Fitting a helical minibinder to a Helcococcus histidine kinase

This site on a Helcococcus histidine kinase posed a problem of mixed chemistry. Leucines, an isoleucine, a tryptophan and a tyrosine offered a greasy surface, but serines, a threonine and lysines lay close by. A binder had to cover the hydrocarbon without stranding the polar groups, which give up water when buried and need new partners. All structures and binding changes described here were computed, and none was measured in the laboratory.

Target sequence: MGILFNKNEEVRTAVKNNFSTDKDYLIVSKYNSTSKSLLKMLISNLWGIYSSSRTFILYFNVDGIYIKEISTSMKSKFNYHSWSDIKNFKSDDKGNKAIISFNYLQKEHSYEVPFDNTKYLKDNKKRYYELNEKDFYM

Starting binder, 68 residues: NELEEEYEELMSEIDEAIEDNEEIAEENPDDPEVVARALSYLIIVLIQKEETREVYEILKEAEEEEEQ

The two are predicted to dock like this:
């Protein structure tokens, strides 16, 4: 997870400014399942380090999912992903984290929702369960 | 084959990461923390790119010898 200083407050502010709420969002990292390929076993894990550092805000509403990458700066935009273009949405609660996956226009999206209580991820677990109770507005 | 398909998929993802971090560095010249982070990631993915190519060539040669 690539974490910026004071990111929790910056994320909450970004969501409020764009959607007039401080609810219905998750701070997530890019999730990559481990491959048992010989190629990936023999190279160093620099790609895994890079991929797992990619951090996003996922904001959910009745229209779809808005995604903003915040790994290196907060200047990116929220990119809209309509529910009508999303297929195979799944949420898998692992206890200490959750995995959210879906396909958007045939491109795979997979994200890890950490449930720890660090300063930068405060209330992520609570927001996840509140969203899960609403079936993520699907 | 499976090795070649995996290699091309991984290299495509690495190339996209290179482009993304180059763009971030170029678009944020007034924010040295952002530029430094983008350049750090760029170094990481460039190292991975070269290593991946080298390992792929080794595995490809081994695969071809087994087929003979």
């Amino acid at each position: 997870m690539g974490i910026l200083f004071n990111k929790n407050e910056e994320v909450r502010t970004a969501v409020k400014n764009n959607f007039s709420t401080d609810k219905d969002y998750l701070i997530v990292s890019k999730y990559n399942s481990t491959s048992k390929s010989l190629l990936k076993m023999l190279i160093s894990n620099l790609w895994g380090i890079y991929s797992s550092s990619r951090t996003f805000i996922l904001y959910f509403n009745v229209d779809g999912i808005y995604i903003k990458e915040i790994s290196t700066s907060m200047k990116s935009k929220f990119n809209y992903h309509s529910w009508s273009d999303i297929k195979n949405f799944k949420s898998d609660d692992k206890g200490n984290k959750a995995i959210i996956s879906f396909n958007y226009l045939q491109k795979e999206h997979s994200y890890e929702v950490p449930f720890d209580n660090t300063k930068y991820l405060k209330d992520n677990k609570k927001r996840y369960y509140e969203l899960n109770e609403k079936d993520f507005y699907m | 084959n499976e090795l070649e398909e995996e290699y091309e998929e991984l290299m495509s993802e690495i190339d996209e990461a290179i482009e993304d971090n180059e763009e971030i560095a170029e678009e944020n010249p007034d924010d040295p923390e952002v530029v430094a982070r983008a350049l750090s990631y760029l170094i990481i993915v460039l190292i991975q790119k070269e290593e991946t190519r080298e390992v792929y060539e080794i595995l490809k040669e081994a695969e071809e010898e087994e087929e003979q």

The starting design met the target with two helices. The first ran past target Leu39, Trp47 and Tyr50, while the second stretched from target Thr72 to Leu38, Leu39 and Leu42. Each mutant carried several swaps in the binder and was compared with the baseline, the best design up to that point.

Leu3→Ile/Thr52→Trp/Val55→Phe was predicted to diminish binding sharply. Binder Thr52 and Val55 had both rested on target Leu39, with Val55 also reaching Leu42 and Ile43. Two large rings may have crowded this patch, but the mutant had no reliable bound structure in which to check.

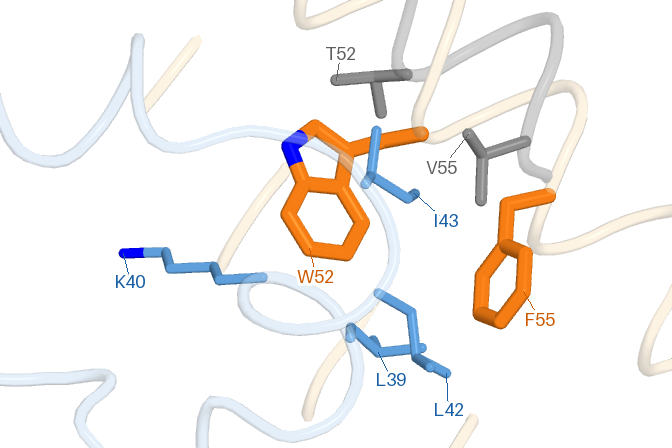
Val55→Phe and Thr52→Trp near target Leu39, Leu42 and Ile43, with old side chains gray, new ones orange and target residues blue. The close-ups each come from a single predicted structure, whose polar contacts are dashed; the text follows the consensus of the predictions, so the two can differ.

Glu6→Ile/Ile24→Tyr/Asp31→Tyr was also computed to be highly unfavorable, and its placement on the target was uncertain. Binder Glu6 had hydrogen-bonded to target Ser37, which an isoleucine side chain cannot do. The tyrosines replaced residues that made little or no contact, so their part was unclear.

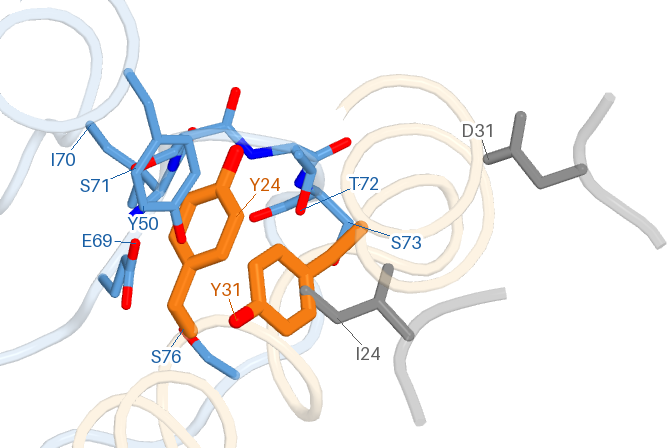
Ile24→Tyr and Asp31→Tyr, laid onto the baseline's pose near target Thr72, Ser73 and Ser76.

For Glu6→Met/Glu13→His/Arg37→Phe, predicted affinity was far lower, again without a dependable model of the complex. The swaps removed the side chains that had bonded to target Ser37 and the Thr72 backbone, and altered a neighbor of target Trp47. Losing polar partners at both ends of the site may have contributed.

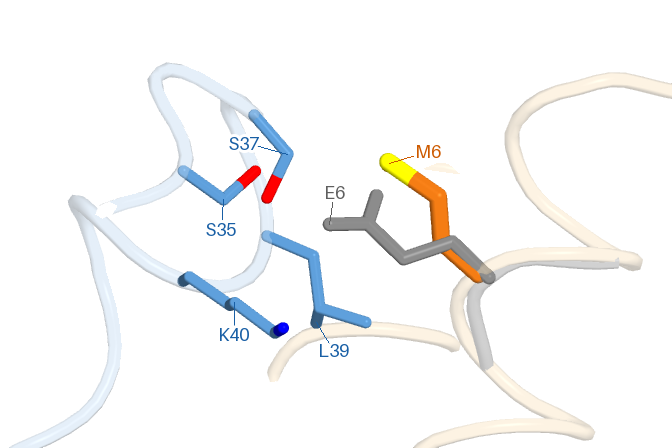
Glu6→Met, laid onto the baseline's pose near target Ser37, Leu39 and Lys40.

Glu6→Ser/Asp20→His/Tyr41→His was predicted to boost binding greatly and became the baseline. Binder Ser6 kept the bond to target Ser37, and His20 reached target Glu69, which the like-charged aspartate had not. Binder His41 stayed against target Tyr50 and Thr72 but hydrogen-bonded to Thr72, whereas the tyrosine had bonded to Ser53. A compact ring with polar nitrogens plausibly suited this half-polar spot, although the three swaps shared the credit.

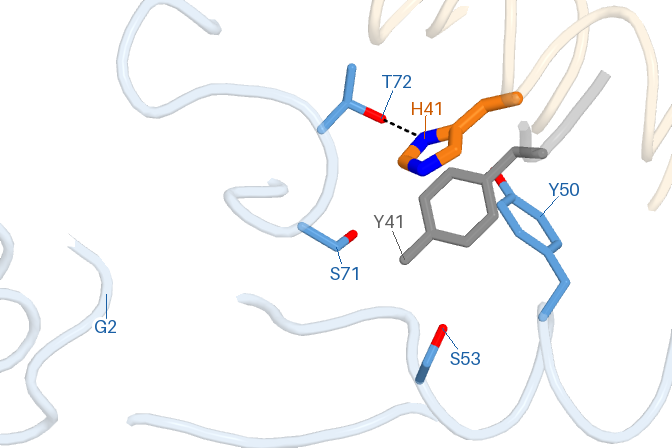
Tyr41→His beside target Tyr50, Ser53 and Thr72.

Ser6→Asp/Thr52→Val/Val55→Ile left predicted binding essentially unchanged, and the baseline stood. Binder Asp6 still bonded to target Ser37, Ile55 covered the same three aliphatic residues as valine, and Val52 touched target Ile43 in place of Leu39. These conservative swaps largely preserved the local chemistry.

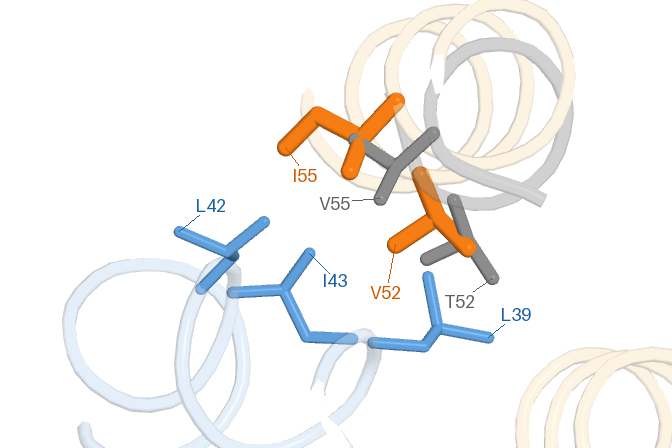
Val55→Ile and Thr52→Val against target Leu39, Leu42 and Ile43.

Tyr7→His/Glu13→Asp/Asn28→Leu/Glu51→His underperformed in silico. Binder His7 and Leu28 kept their predecessors' contacts, while Asp13 left target Trp47 for a salt bridge with Lys30. Binder His51 still lay against target Ile43 and Ser44 but lacked the glutamate's hydrogen bonds to the Ser44 side chain and backbone. The new ion pair may not have repaid those losses.

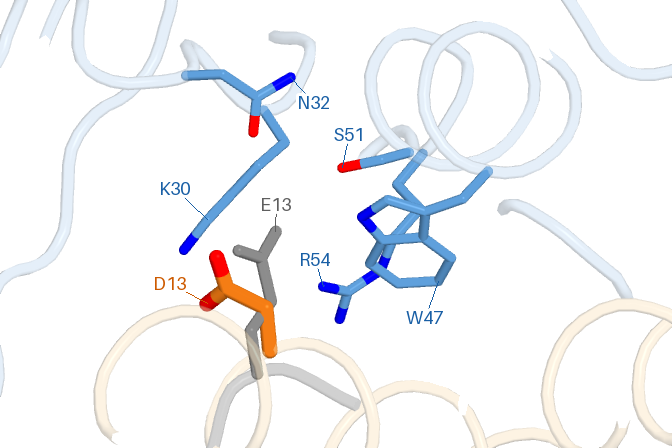
Glu13→Asp among target Lys30, Trp47 and Arg54.

With Leu3→Phe/Glu13→Asp/Glu16→Ile, predicted binding was much weaker and no credible complex emerged. Binder Leu3 had only grazed the target, but Glu13 had lain on target Trp47 and Glu16 had paired with Lys107. Shortening one acid and removing the other probably made a poorer match for this lysine-bearing edge.

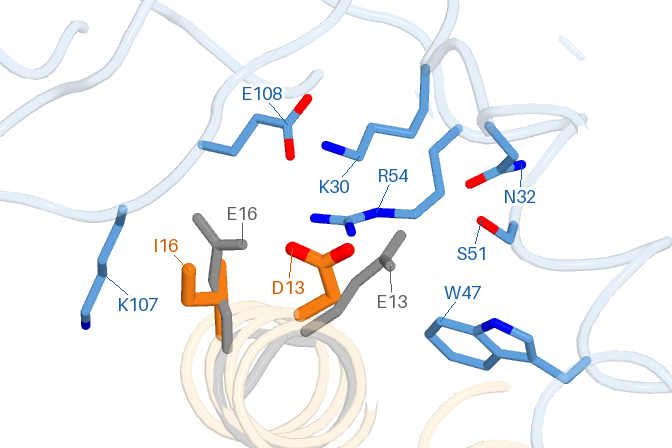
Glu13→Asp and Glu16→Ile near target Lys30, Trp47, Arg54 and Lys107.

Glu27→Arg/Val34→Ile/Glu51→Ser gave far lower predicted affinity and an unresolved binding mode. Arginine put a positive charge where binder Glu27 had paired with target Lys77, and serine was probably too short to reproduce the bonds from binder Glu51 to target Ser44. Binder Val34 had made only glancing contact.

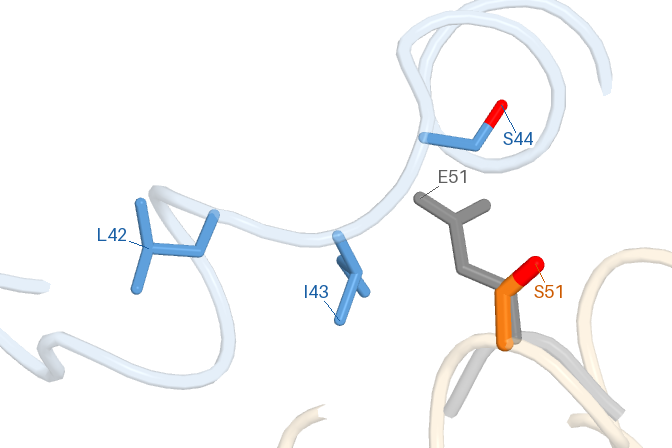
Glu51→Ser beside target Leu42, Ile43 and Ser44.

His41→Tyr/Gln48→Leu/Val55→Thr was computed to be strongly unfavorable, and could not be placed with confidence. It withdrew the histidine that bonded to target Thr72 and the glutamine that bonded to target Ser44 and the Trp47 backbone. It also brought a hydroxyl to the greasy patch around target Leu42. Any of these could have been costly.

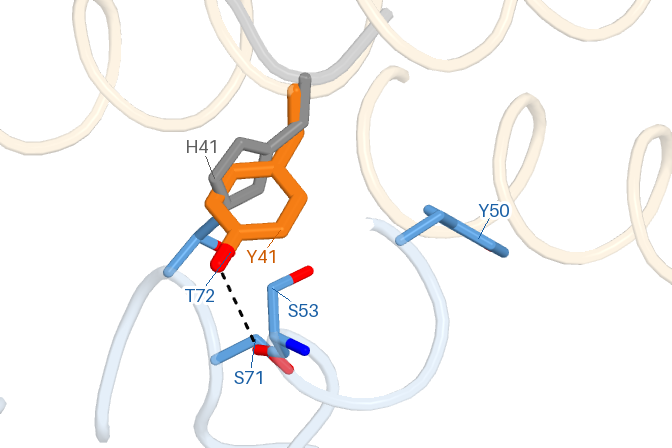
His41→Tyr near target Tyr50, Ser53 and Thr72.

His20→Phe/Asp31→Asn/Gln48→Leu underperformed badly in silico. Binder Phe20 touched target Glu69 and Ser76, and Leu48 traded the glutamine's hydrogen bonds for contact with target Leu46, Trp47 and Tyr50. Neutral Asn31 lost the salt bridge to target Lys75, and binder Glu27 parted from target Lys77. Added hydrophobic contact apparently did not offset the weakened hold on this lysine-rich loop.

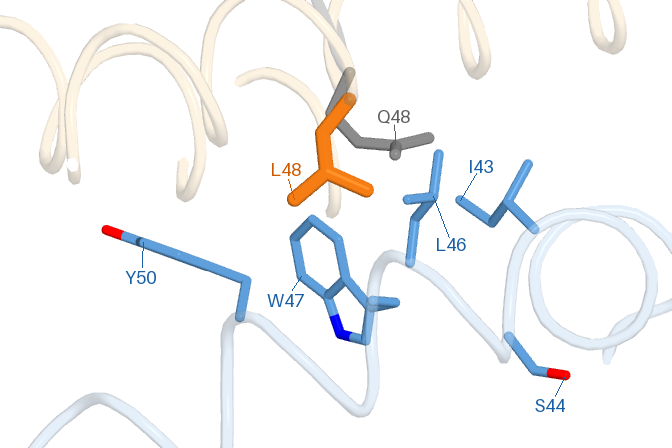
Gln48→Leu against target Leu46, Trp47 and Tyr50.

Ile14→Val/Glu27→Lys/Val55→Met made no appreciable difference to predicted affinity and was set aside. Binder Val14 stayed on target Trp47, and Met55 held target Leu39 and Leu42, though not Ile43. Binder Lys27 faced a like charge in target Lys77 without an evident net penalty, suggesting that this salt bridge was dispensable.

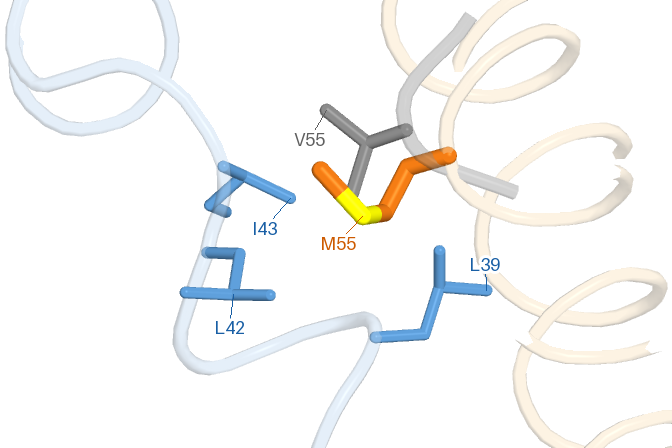
Val55→Met near target Leu39, Leu42 and Ile43.

Glu23→Ala/Ala38→Ser/Ile44→Lys was predicted to diminish binding severely. Binder Ala23 gave up a salt bridge to target Lys77, and Ser38, like alanine, only brushed target Thr72. Binder Ile44 had packed against target Leu46 and Tyr50, whereas lysine made no lasting contact, perhaps because its charge favored water. The bond from binder His41 to target Thr72 also disappeared.

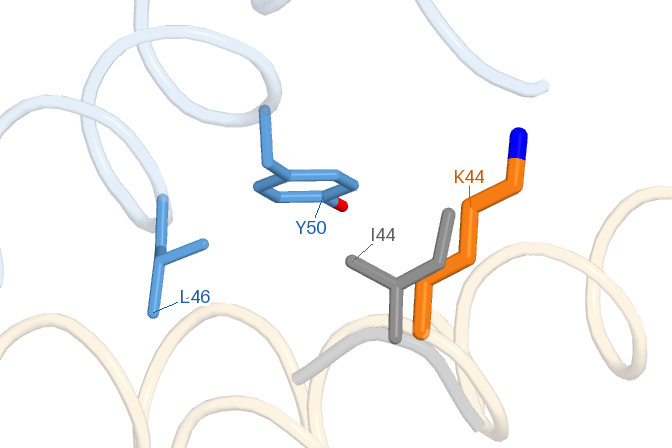
Ile44→Lys beside target Leu46 and Tyr50.

Predicted binding was far weaker for Glu9→Ile/Glu13→Met/Glu16→Lys/Glu27→Ile, which yielded no trustworthy complex. Four acids left the first helix at once, including the partners of target Lys107 and Lys77, and a lysine arrived near the former. So large a charge shift probably suited the basic rim of the site poorly.

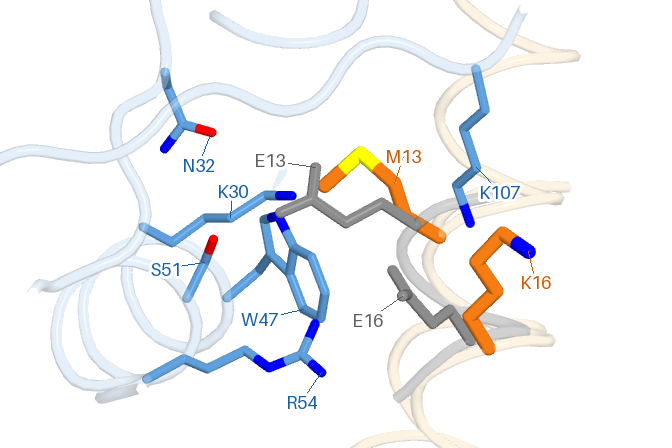
Glu13→Met and Glu16→Lys, laid onto the baseline's pose near target Lys30, Trp47, Arg54 and Lys107.

Asn21→Gln/Asn28→Tyr/Ala38→Ser was computed to be unfavorable. Binder Asn21 had hydrogen-bonded to both target Tyr50 and Thr72, but the longer glutamine kept only the Thr72 bond. Binder Tyr28 gained a bond to the target Lys75 backbone and His41 gained one to target Tyr50, while Ser38 remained marginal. These exchanges did not clearly explain the decline.

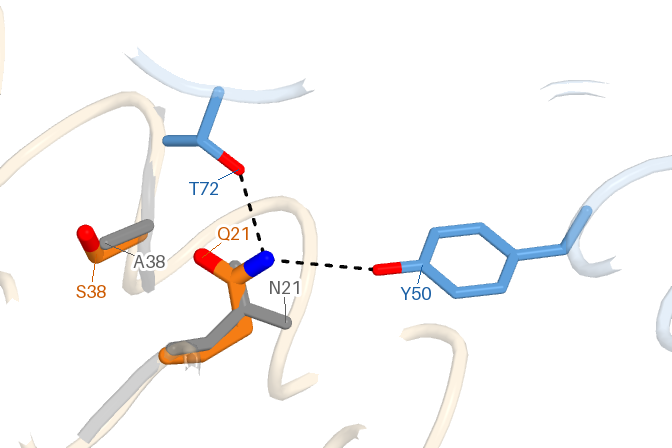
Asn21→Gln and Ala38→Ser near target Tyr50 and Thr72.

Ile24→Gln/His41→Phe/Thr52→Ala/Val55→Ile lowered predicted affinity. Binder Gln24 added a hydrogen bond to target Ser73, but Phe41, though still against target Tyr50 and Thr72, could not make the histidine's bond. Binder Ala52 and Ile55 both lost target Leu39, as did Tyr7 and Leu10. Since Ile55 had been tolerated earlier, its companions or the combination seemed the likelier cause.

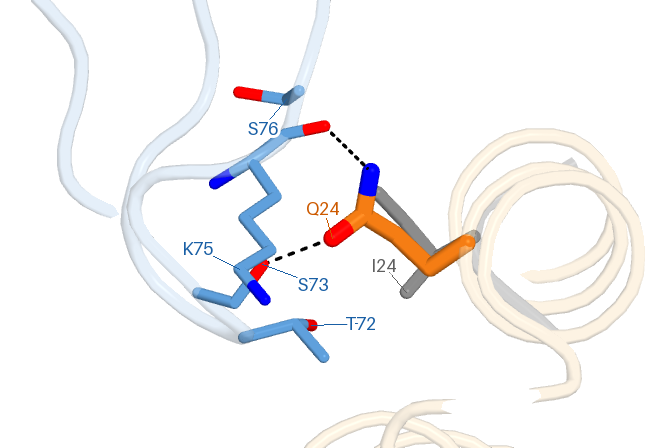
Ile24→Gln beside target Thr72, Ser73 and Ser76.

Arg37→Lys/Gln48→Ala/Thr52→Val outperformed in silico and was adopted as the baseline. Binder Lys37 touched target Thr72 without the arginine's backbone bond. Binder Ala48 shed the glutamine's hydrogen bonds and sat against target Leu46 and Trp47, while Val52 moved from target Leu39 to Ile43 and binder Ile47 regained target Leu46. Both mutants with Leu48 had fared poorly, so small size may have mattered more there than greasiness, though no mutant isolated that swap.

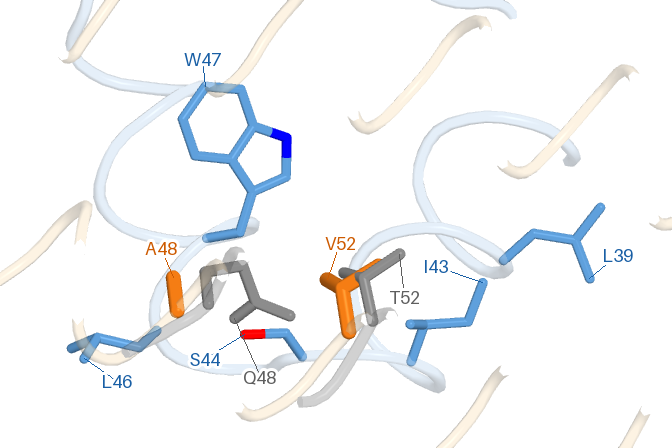
Gln48→Ala and Thr52→Val near target Ile43, Leu46 and Trp47.

Leu3→Glu/Ser6→Asp/Ile24→Leu/Ile43→Lys was predicted to boost binding further and replaced the baseline. Binder positions 3 and 6 had been out of contact in the previous baseline. Now Glu3 hydrogen-bonded to the backbone of target Leu38 and Leu39, and Asp6 to target Ser35 and Ser37, as befits carboxylates facing amide and hydroxyl donors. Binder Leu24 extended its contacts from target Thr72 and Ser73 to Lys75 and Ser76, while binder Lys43 stayed clear of the target. Asp6 had earlier appeared in a neutral mutant, so any benefit from it probably depended on context.

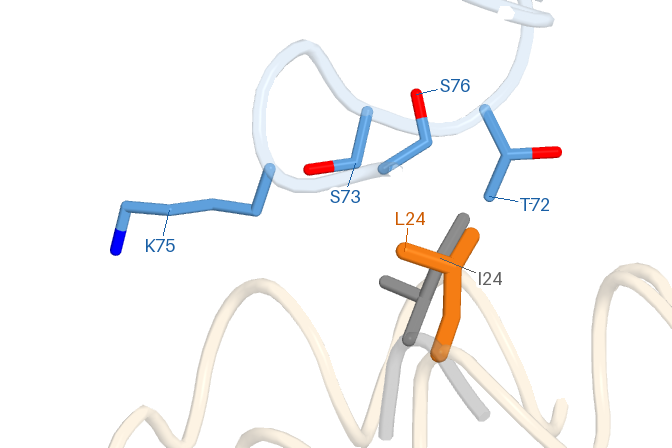
Ile24→Leu against target Thr72, Ser73, Lys75 and Ser76.

For Ile14→Phe/His20→Ile/Val55→Glu, predicted binding was weaker. Binder Phe14 and Ile20 kept their respective partners, target Trp47 and Glu69, but Glu55 retained only target Leu42 of the valine's three. A carboxylate was likely a poor fit for that aliphatic patch. Binder Glu3 also lost its bond to the target Leu38 backbone.

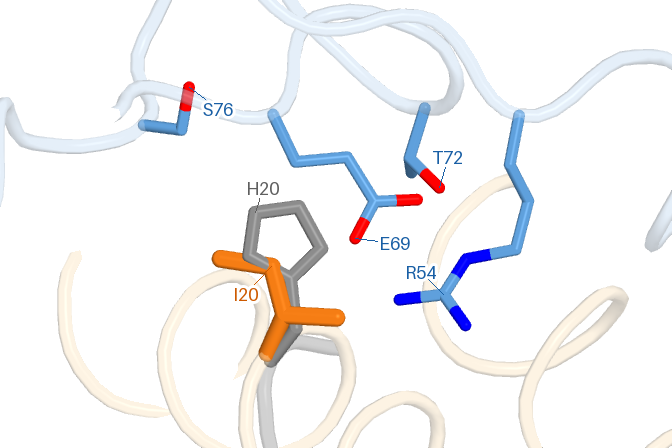
His20→Ile near target Arg54, Glu69 and Thr72.

Asp31→Glu/Lys37→Leu/Tyr56→Leu underperformed in silico. Binder Glu31 preserved the salt bridge to target Lys75, and Leu37 packed against target Thr72, which the lysine had by then only skimmed. Binder Leu56, however, lost the tyrosine's contact with target Leu39, and Glu2 and Glu3 slipped from target Ser37. That end of the interface may have loosened.

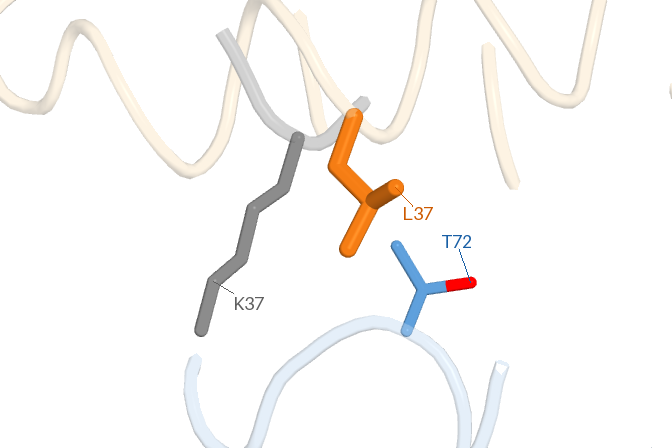
Lys37→Leu beside target Thr72.

The best design overall therefore combined Leu3→Glu/Glu6→Asp/Asp20→His/Ile24→Leu/Arg37→Lys/Tyr41→His/Ile43→Lys/Gln48→Ala/Thr52→Val. Its interface was modelled with confidence, and its predicted binding was far stronger than that of the starting design.

Final binder: NEEEEDYEELMSEIDEAIEHNEELAEENPDDPEVVAKALSHLKIVLIAKEEVREVYEILKEAEEEEEQ

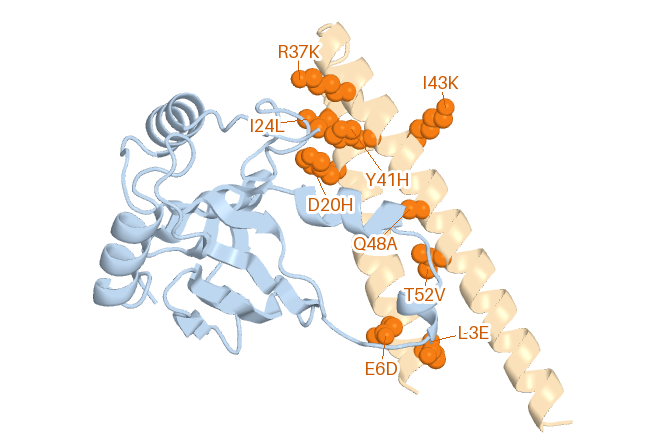
The final complex, with the target pale blue, the binder pale orange and side chains that differ from the start as orange spheres.

Because swaps were always made in groups, the preferences at single positions remained inferences. The predictions favored a close-fitting nonpolar center, with binder Ile14, Ala17, Ile44, Val45, Ile47 and Ala48 over target Leu46, Trp47 and Tyr50. Binder Tyr7, Leu10, Val52, Val55, Tyr56 and Leu59 covered the patch formed by target Leu38, Leu39, Leu42 and Ile43. Position 48 did best small, and position 55 tolerated valine, isoleucine or methionine.

Around that center, the predictions favored polar groups with defined partners. Binder Glu3 and Asp6 engaged the target from Ser35 to Leu39, Asn21 and His41 bonded to target Thr72, and Glu51 bonded to target Ser44. Binder His20 met target Glu69 and Leu24 lay along the neighboring loop, while Glu13, Glu16 and Asp31 paired with target Lys30, Lys107 and Lys75, respectively. The changes to avoid, judging by the computed outcomes, were large rings at binder positions 52 and 55, charge at 44 or 55, leucine at 48, replacement of His41 or Glu51, and wholesale removal of the acids facing the target's basic rim.